How can a small protein grip a surface where greasy side chains sit among charged groups and exposed backbone? It has to cover the hydrophobic parts without stranding polar groups away from water and from hydrogen-bond partners. That is the problem posed by a largely helical site on a nucleotidyltransferase family protein from the Terrabacteria group.

The target sequence is: MSGLPDLRSILDPIPWAVVGAMAARYYMPERATLDLDIAIHAGDGPEVRRRLREAGFQYEGELVIPGSSWISPEGVPLDVLELHDPWAEEALEAAQGNRDEAGFPILPMSYLILMKFEAGRLQSLADIARMLGQATPEQFQVVRDLFQRYRPADLGDLESLWLLGRMERMGPGEGTP

The starting design, a 63-residue minibinder with two helices and a tail loop, is: DELEEFIEYYDRTSEIFKRFSKKLKDKKDKEEFEKFSERIFALMYRFLKRYFLDNRDDGRYRI

Computed backbone of the complex, before any changes:
């Protein structure tokens, strides 16, 4: 884990999770990047900001959504999202048991997909479809259950993205679901 | 560039859908595939529309 800040020692035991592109690439077979996005519960915002300052992170400003932007002492940009969503605590708790090889907690795929769908960025659809196309049926069911609970009106779109992801993975002329 | 990547994804999706549609023989299957296609492109349009509206007055966090 060359070049990345030691966020574990800075933030633990505050619940936090890698999100964004680095988290998405954990679920897609691509190499990790140095673009670092993390999420915390909004209630931990002041304490996390204090710890980052004490660890030598340079404050760069507020995000356009709740959160802040920083540069690590090593020069790595860090965005910290402050989650207000009703699923925030459960997602962050689940992330504590879902760690990459470096021990960084990664937001579970289901919550990551939900979060990307809600954010509605242009890249979100491609990322969601790709993650869903590589998901096992059991993993997809977890995502579907989460959408049923928090975004039931979007279940049709989720299922369409799942089919798209499978088509992309199988290539033209192969069977469909 | 984010918009360029989206356009490439849209075109790639369109090509996949055209090739798959050509291989369907049953009229019912073609009609069902068309509805699925329409849903995907409508979703892409909603995200594209949101992108232009958001970039007019404020930005949105990227994930």
């Amino acid at each position: 884990m060359s070049g990345l800040p030691d966020l574990r020692s800075i933030l633990d035991p505050i619940p936090w999770a890698v999100v964004g592109a680095m988290a998405a690439r954990y679920y897609m077979p691509e190499r990790a990047t140095l673009d670092l996005d993390i999420a915390i519960h909004a209630g931990d915002g002041p304490e996390v900001r204090r710890r980052l300052r004490e660890a030598g992170f340079q404050y760069e400003g507020e995000l356009v959504i709740p959160g802040s932007s920083w540069i690590s002492p090593e020069g790595v940009p860090l965005d910290v999202l402050e989650l207000h969503d009703p699923w925030a605590e459960e997602a962050l708790e689940a992330a504590q048991g879902n760690r990459d090889e470096a021990g960084f907690p990664i937001l579970p795929m289901s919550y990551l997909i939900l979060m990307k769908f809600e954010a509605g960025r242009l890249q979100s659809l491609a990322d969601i479809a790709r993650m869903l196309g590589q998901a096992t049926p059991e993993q997809f069911q977890v995502v579907r259950d989460l959408f049923q609970r928090y975004r039931p009106a979007d279940l049709g779109d989720l299922e369409s993205l799942w089919l798209l992801g499978r088509m992309e993975r199988m290539g033209p002329g192969e069977g469909t679901p | 560039d984010e918009l360029e990547e989206f356009i490439e994804y849209y075109d790639r999706t369109s090509e996949i859908f055209k090739r798959f549609s050509k291989k369907l023989k049953d009229k019912k299957d073609k009609e069902e595939f068309e509805k699925f296609s329409e849903r995907i492109f409508a979703l892409m349009y909603r995200f594209l529309k949101r992108y232009f509206l958001d970039n007019r007055d404020d930005g949105r966090y990227r994930i």

Every statement about binding here rests on computed structures and computed outcomes, with no experimental measurement behind it. Each step mutates the template, meaning the best design so far, and is compared with it. All mutations are in the binder.

What happens when p.Phe20Met in the first helix is paired with p.Arg39Gln in the second?

Predicted binding is much weaker. In the template, Phe20 rests against target Met167, while Arg39 lies along target Gly156 and Ser160 and forms a salt bridge with Asp157. The variant gives up an aromatic ring and a positive charge, but it cannot be placed reliably on the target, so its contacts are unknown.

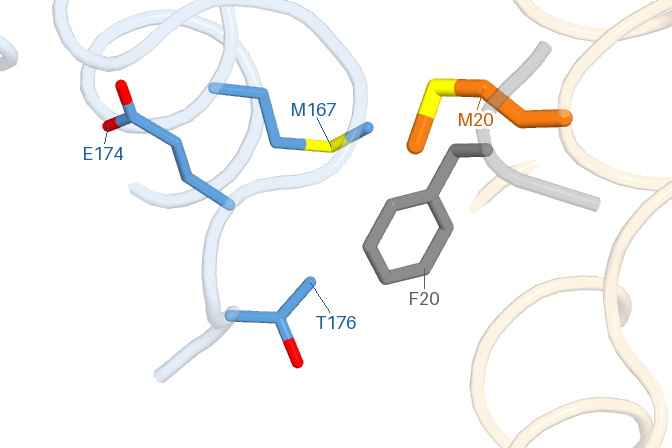
The p.Phe20Met site, with the variant laid onto the template's pose, shows the old side chain in gray, the new one in orange, and target Met167, Glu174 and Thr176 in blue. Throughout, dashed lines are the polar contacts of just the one model drawn; the description keeps to bonds found in a majority of the models.

How does the design respond to p.Phe17Trp with p.Phe47Met?

It comes out far behind in the prediction. Binder Phe17, in the first helix, covers target Leu164 and Met167, and binder Phe47, in the second, meets target Gly120 and Leu125. No dependable bound arrangement emerges for the variant. Both replacements are hydrophobic, which suggests that shape also matters at one or both positions.

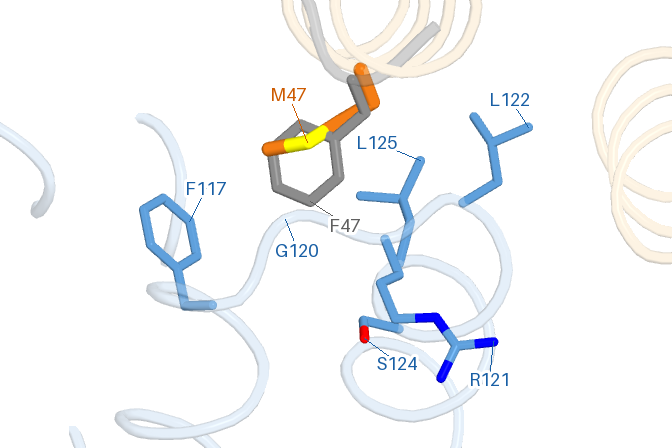
The p.Phe47Met site is shown with target Phe117, Gly120, Leu122 and Leu125.

What follows from combining p.Phe20His and p.Leu43Phe?

The pair is predicted to destabilize the complex greatly. His20 still touches target Met167, and Phe43, in the second helix, keeps the leucine's contacts with target Leu125, Asp157 and Leu161. Binder Ile16 even gains a contact with target Glu168, and binder Arg62 a salt bridge with target Asp79. These contacts do not explain the loss, though a polar ring beside methionine or crowding at position 43 could contribute.

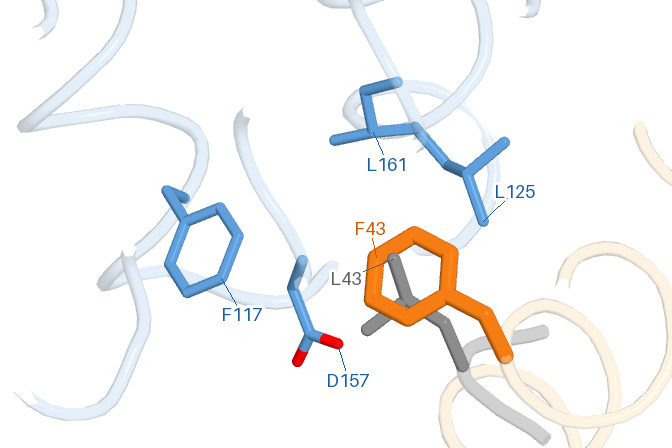
Target Phe117, Leu125, Asp157 and Leu161 are drawn around p.Leu43Phe.

Where do two second-helix mutations, p.Met44Gln and p.Arg50Tyr, leave the design?

They leave it far behind the template in the prediction. Met44 originally contacts target Leu125, and Arg50 lies against target Gly120. The variant has no trustworthy placement to inspect. A polar amide may be a poor neighbor for leucine, and a rigid tyrosine may not fit where a flexible arginine does, but the two effects cannot be separated.

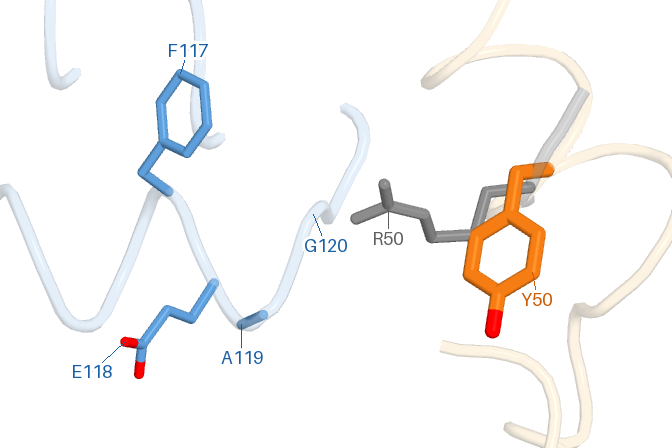
With the variant laid onto the template's pose, p.Arg50Tyr appears beside target Phe117, Glu118, Ala119 and Gly120.

What does p.Phe6Leu do on its own?

It makes predicted binding much weaker. Phe6, early in the binder's first helix, sits against target Leu122, and with leucine in its place the binder's position becomes uncertain. Since this is the only mutation, hydrophobic character alone seems insufficient here. The broad phenyl ring probably covers the target leucine, or supports the binder's own helices, better than a smaller branched side chain.

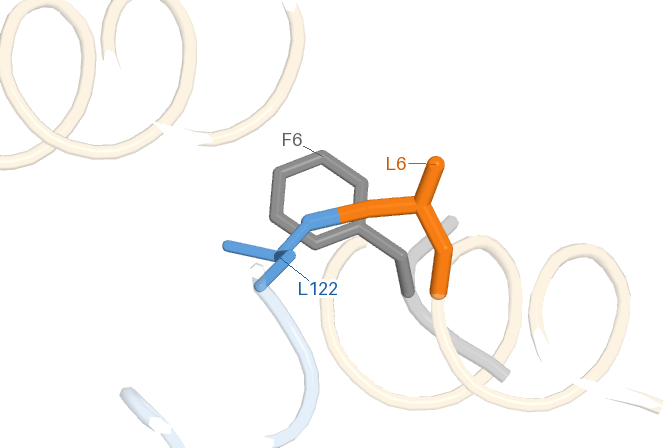
The p.Phe6Leu site is shown with target Leu122.

How does the second helix fare with p.Arg46His and p.Arg50Asn?

This variant comes out far behind in the prediction. Arg46 forms a salt bridge with target Asp157, whereas His46 finds no lasting partner. Asn50 only grazes target Gly120, against which Arg50 rests. Binder Arg39 gains a hydrogen bond to target Ser160, evidently too little to compensate. Lost reach and lost positive charge are both plausible causes.

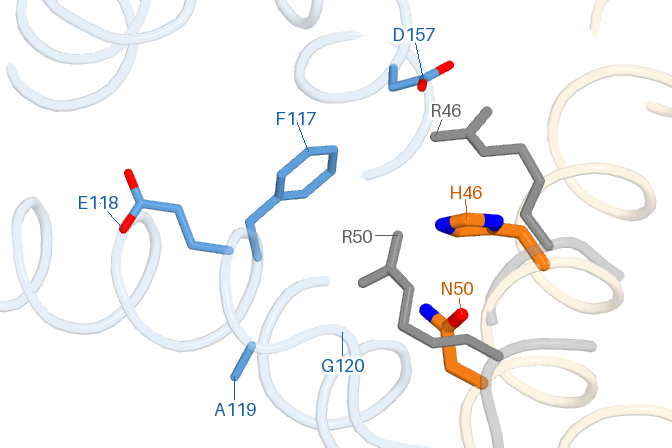
The mutations p.Arg46His and p.Arg50Asn appear with target Glu118, Ala119, Gly120 and Asp157.

What is the effect of p.Glu2Gln together with p.Phe6Asn?

They are predicted to destabilize the complex severely. Both original residues lie near the start of the first helix and touch target Leu122, and the variant yields no reliable picture of that patch. A small polar asparagine is an unlikely substitute for a phenyl ring, in line with the leucine result at position 6, although removing the charge of Glu2 may also matter.

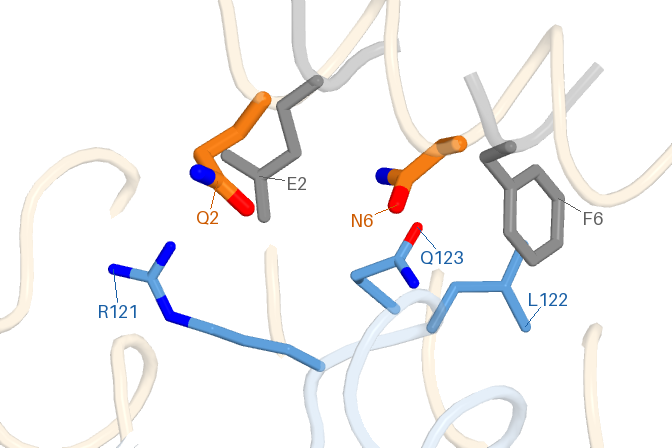
Target Arg121, Leu122 and Gln123 are drawn beside p.Glu2Gln and p.Phe6Asn.

What if the first helix carries p.Phe6Tyr and p.Phe20Leu?

Predicted binding is again much weaker. The two phenylalanines contact target Leu122 and Met167, respectively, but the variant's placement is too uncertain to say what their replacements touch. Tyrosine adds a hydroxyl that may be hard to accommodate, and leucine offers less surface than phenylalanine. Either could be responsible.

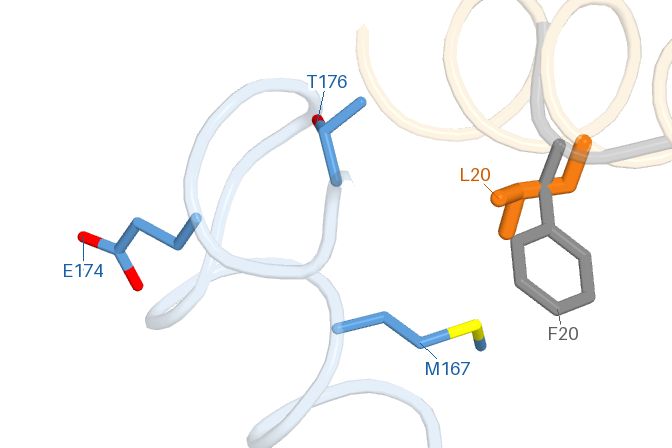
The p.Phe20Leu site is shown with target Met167, Glu174 and Thr176.

How does p.Arg39Gln behave alone?

It comes out far behind in the prediction. Neutral glutamine cannot reproduce the salt bridge from Arg39 to target Asp157, and no credible binding position is found. This mutation is therefore enough to cause a loss like that of the first step, which leaves the effect of methionine at binder position 20 unresolved.

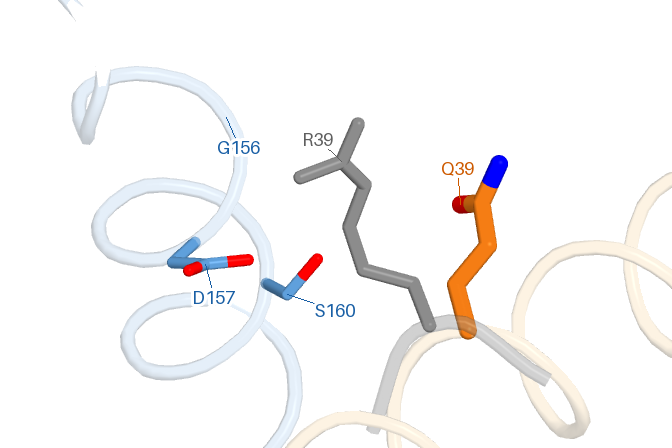
Target Gly156, Asp157 and Ser160 are drawn around p.Arg39Gln.

What comes of p.Tyr9Ile with p.Lys23Leu, both in the first helix?

The complex is predicted to be much less stable. Tyr9 contacts target Ala126 and Glu168 and hydrogen-bonds to the latter, while Lys23 lies against target Gly173 in a loop. The variant cannot be positioned with confidence. Neither new side chain can form hydrogen bonds, so one or both may be mismatched to these partly polar surroundings.

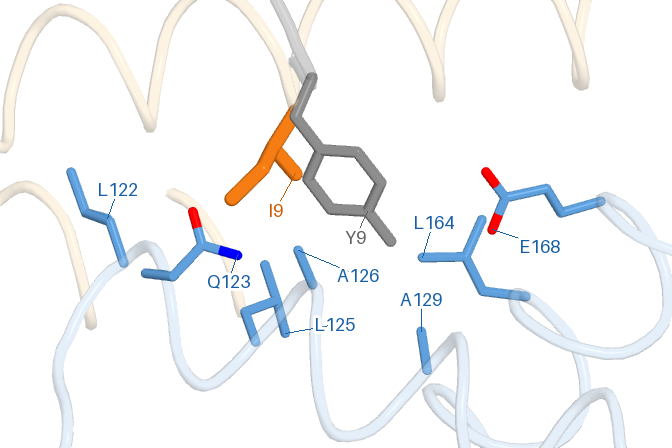
The p.Tyr9Ile site appears with target Leu122, Ala126, Leu164 and Glu168.

How does the tail loop respond to p.Tyr61His?

Predicted binding is essentially unchanged, and the template stays as it is. Binder Tyr61 touches target Leu63, Ile65 and Leu81, and the smaller, more polar histidine retains Ile65 and Leu81. The contact with target Leu63 thus appears to contribute little.

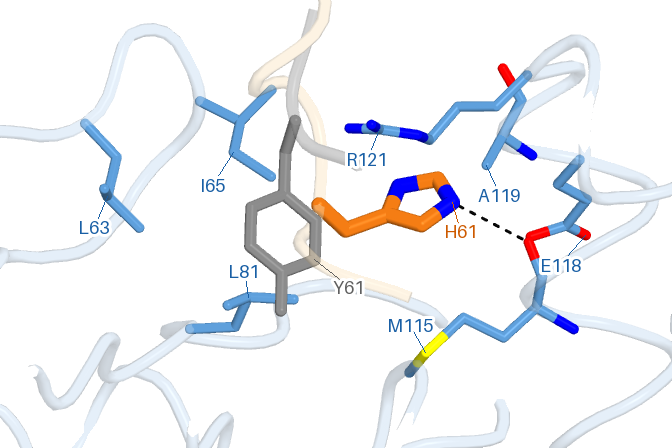
The p.Tyr61His site is shown with target Leu63, Ile65 and Leu81.

What happens when p.Arg60Pro and p.Tyr61Pro place two prolines in the tail?

The variant comes out about level in the prediction and is not adopted. Arg60 only brushes target Val64 to begin with, and neither proline holds a steady contact. Even the tyrosine's hydrophobic packing disappears without a clear net cost, suggesting that these two positions carry little of the interface.

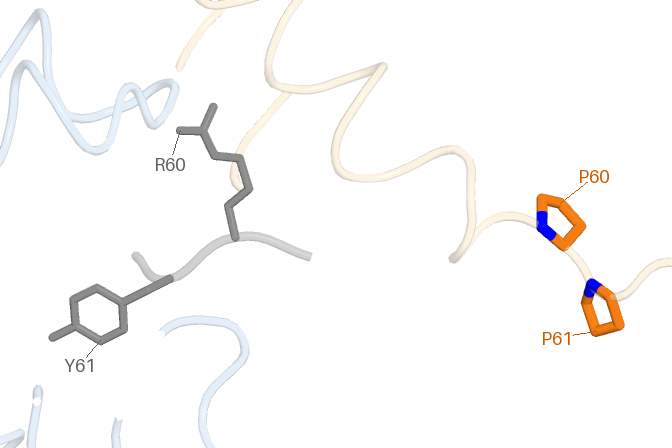
The mutations p.Arg60Pro and p.Tyr61Pro are shown with the old binder laid onto the new pose and no target residue near enough to draw.

What do p.Phe36Gln and p.Phe47Trp do together in the second helix?

They leave predicted binding about the same, so neither is kept. Phe36 spans target Ser160, Leu163, Leu164 and Met167, of which Gln36 retains only Leu163. Trp47 keeps target Gly120 and Leu125 and extends to Phe117, Arg121 and Ile128. Meanwhile, target Leu164 loses binder Phe17 but gains binder Tyr9 and Thr13. Wider coverage by the indole may offset the loss at position 36, though neither mutation is tested alone.

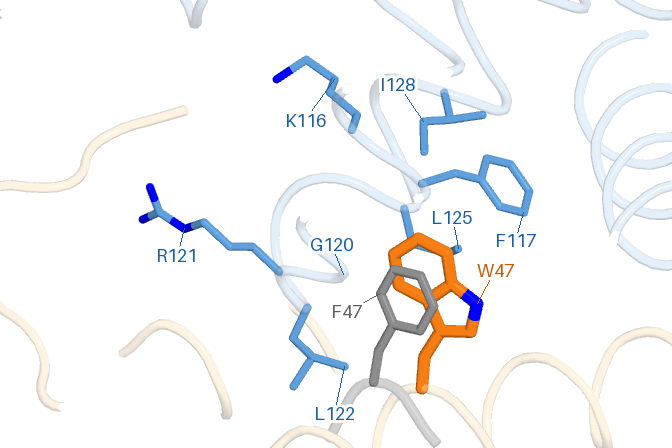
Target Phe117, Gly120, Arg121, Leu125 and Ile128 are drawn around p.Phe47Trp.

How does a tail bearing p.Arg60Leu and p.Tyr61Trp compare?

It roughly ties with the template in the prediction and is set aside. Neither new residue settles against the target, so the tyrosine's packing and the arginine's glancing contact are lost, while binder Arg39 adds a hydrogen bond to target Ser160. Extra hydrophobic surface presumably offers little unless it meets a partner.

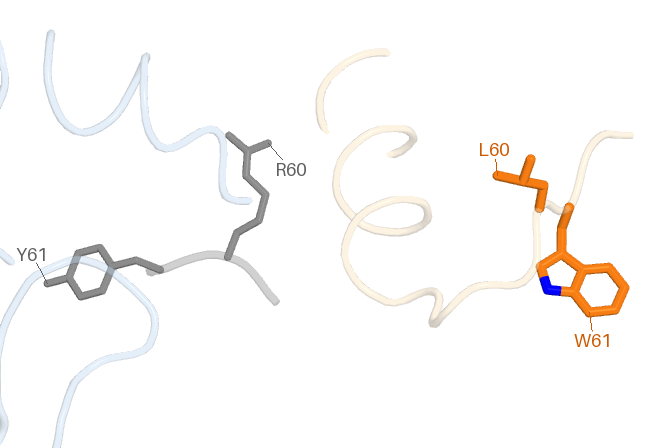
With the old binder laid onto the new pose, p.Arg60Leu and p.Tyr61Trp appear without any target residue in drawing range.

What results when p.Phe6Ile accompanies p.Tyr61Trp?

Predicted binding is weaker. Ile6 still touches target Leu122, and Trp61 meets target Val64 and Ile65. Binder Tyr9 and Met44 gain contact with target Leu122 as binder Glu2 loses it, and Arg39 hydrogen-bonds to target Ser160. Tyr9, however, gives up both its packing and its hydrogen bond with target Glu168. Because tryptophan at 61 is tolerated in the previous step, rearrangement around position 6 is the likelier cause.

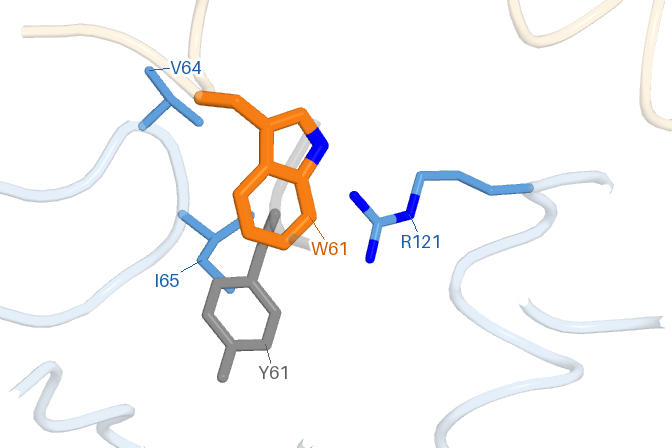
The p.Tyr61Trp site is shown with target Val64, Ile65 and Arg121, the old binder laid onto the new pose.

How does the design fare with p.Arg39Ser in the second helix?

The mutation is predicted to destabilize the complex greatly. Arg39 stretches along target Gly156 and Ser160 and pairs its charge with Asp157, whereas the serine variant has no reliable bound position. Serine is short and neutral, and the longer glutamine also fares poorly here, so the missing positive charge is a likely common cause.

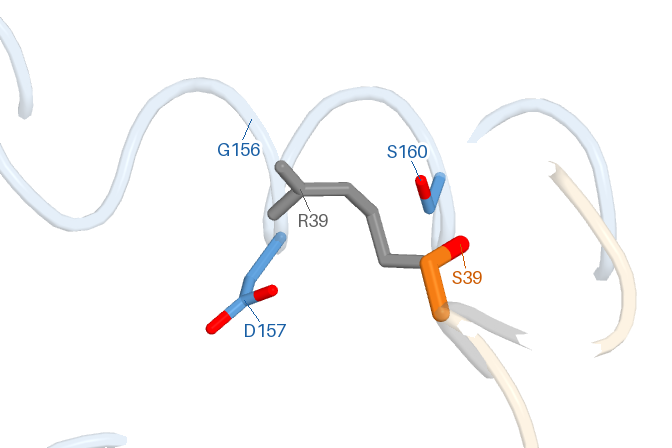
With the variant laid onto the template's pose, p.Arg39Ser is shown beside target Gly156, Asp157 and Ser160.

Where do p.Tyr61Pro and p.Ile63Phe, at the end of the tail, leave the design?

It comes out ahead in the prediction and becomes the template, carrying both mutations forward. Binder Ile63 contacts target Gly20, Met115 and Lys116, with a backbone hydrogen bond to Lys116. Phe63 instead lies against target Asp37, Leu81 and Met115, while Pro61 gives up the tyrosine's packing and merely skims target Arg121. The phenyl ring may suit the leucine and methionine surface better than isoleucine does. Proline at 61 brings no gain in its earlier pairing, which points toward Phe63, but the two may cooperate.

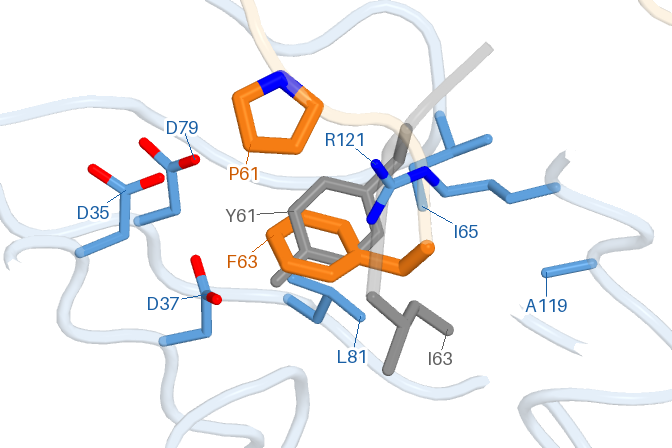
The mutations p.Ile63Phe and p.Tyr61Pro appear with target Asp37, Ile65, Leu81, Ala119 and Arg121.

What does p.Ile16Leu do in the first helix?

It makes predicted binding stronger and is kept in the template. Ile16 touches target Glu168, and Leu16 holds that contact while also reaching target Met167. Nearby, binder Phe20 gains a contact with target Thr176, and binder Lys23 hydrogen-bonds to the backbone of target Gly173. Leucine branches farther from the backbone than isoleucine and generally suits helices better, which may help this stretch settle against the target's methionine and the loop beyond it.

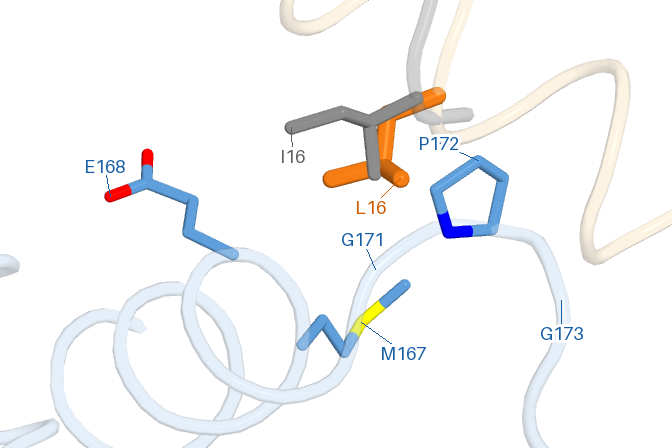
Target Met167, Glu168, Gly171, Pro172 and Gly173 are drawn around p.Ile16Leu.

The best design overall carries p.Ile16Leu, p.Tyr61Pro and p.Ile63Phe. It comes out far ahead of the starting design in the prediction, and its interface is modelled with confidence.

Its sequence is: DELEEFIEYYDRTSELFKRFSKKLKDKKDKEEFEKFSERIFALMYRFLKRYFLDNRDDGRPRF

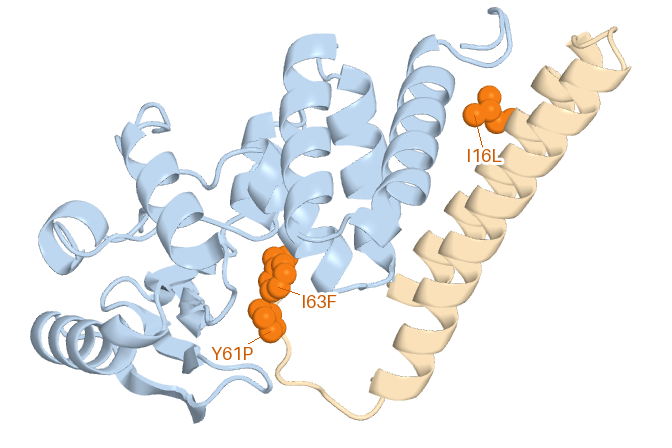
The whole final complex shows the target in pale blue and the binder in pale orange, with the side chains that differ from the start as orange spheres.

For this target, the predictions favor two helices that cover target Leu122, Leu125, Leu161, Leu164 and Met167 with closely fitting hydrophobic side chains. Phenylalanine at binder position 6 has the clearest support, since even leucine there makes predicted binding much weaker. Binder Phe17, Phe20, Phe36, Ile40, Leu43, Met44 and Phe47 supply much of the remaining cover, though none is tested alone, and position 16 does better with leucine than with isoleucine.

Around that core, the predictions favor long polar side chains that reach a partner. Binder Arg39 and Arg46 pair with target Asp157, and binder Tyr9 hydrogen-bonds to target Glu168. In the final design, binder Arg50 also hydrogen-bonds to the backbone of target Glu118 and Ala119, and binder Lys23 to that of target Gly173. In the tail, positions 60 and 61 tolerate varied residues, while phenylalanine at 63, alongside proline at 61, is favored against target Leu81 and Met115. The predictions argue against removing the charge at binder position 39, shrinking the ring at position 6, or treating hydrophobic side chains as interchangeable.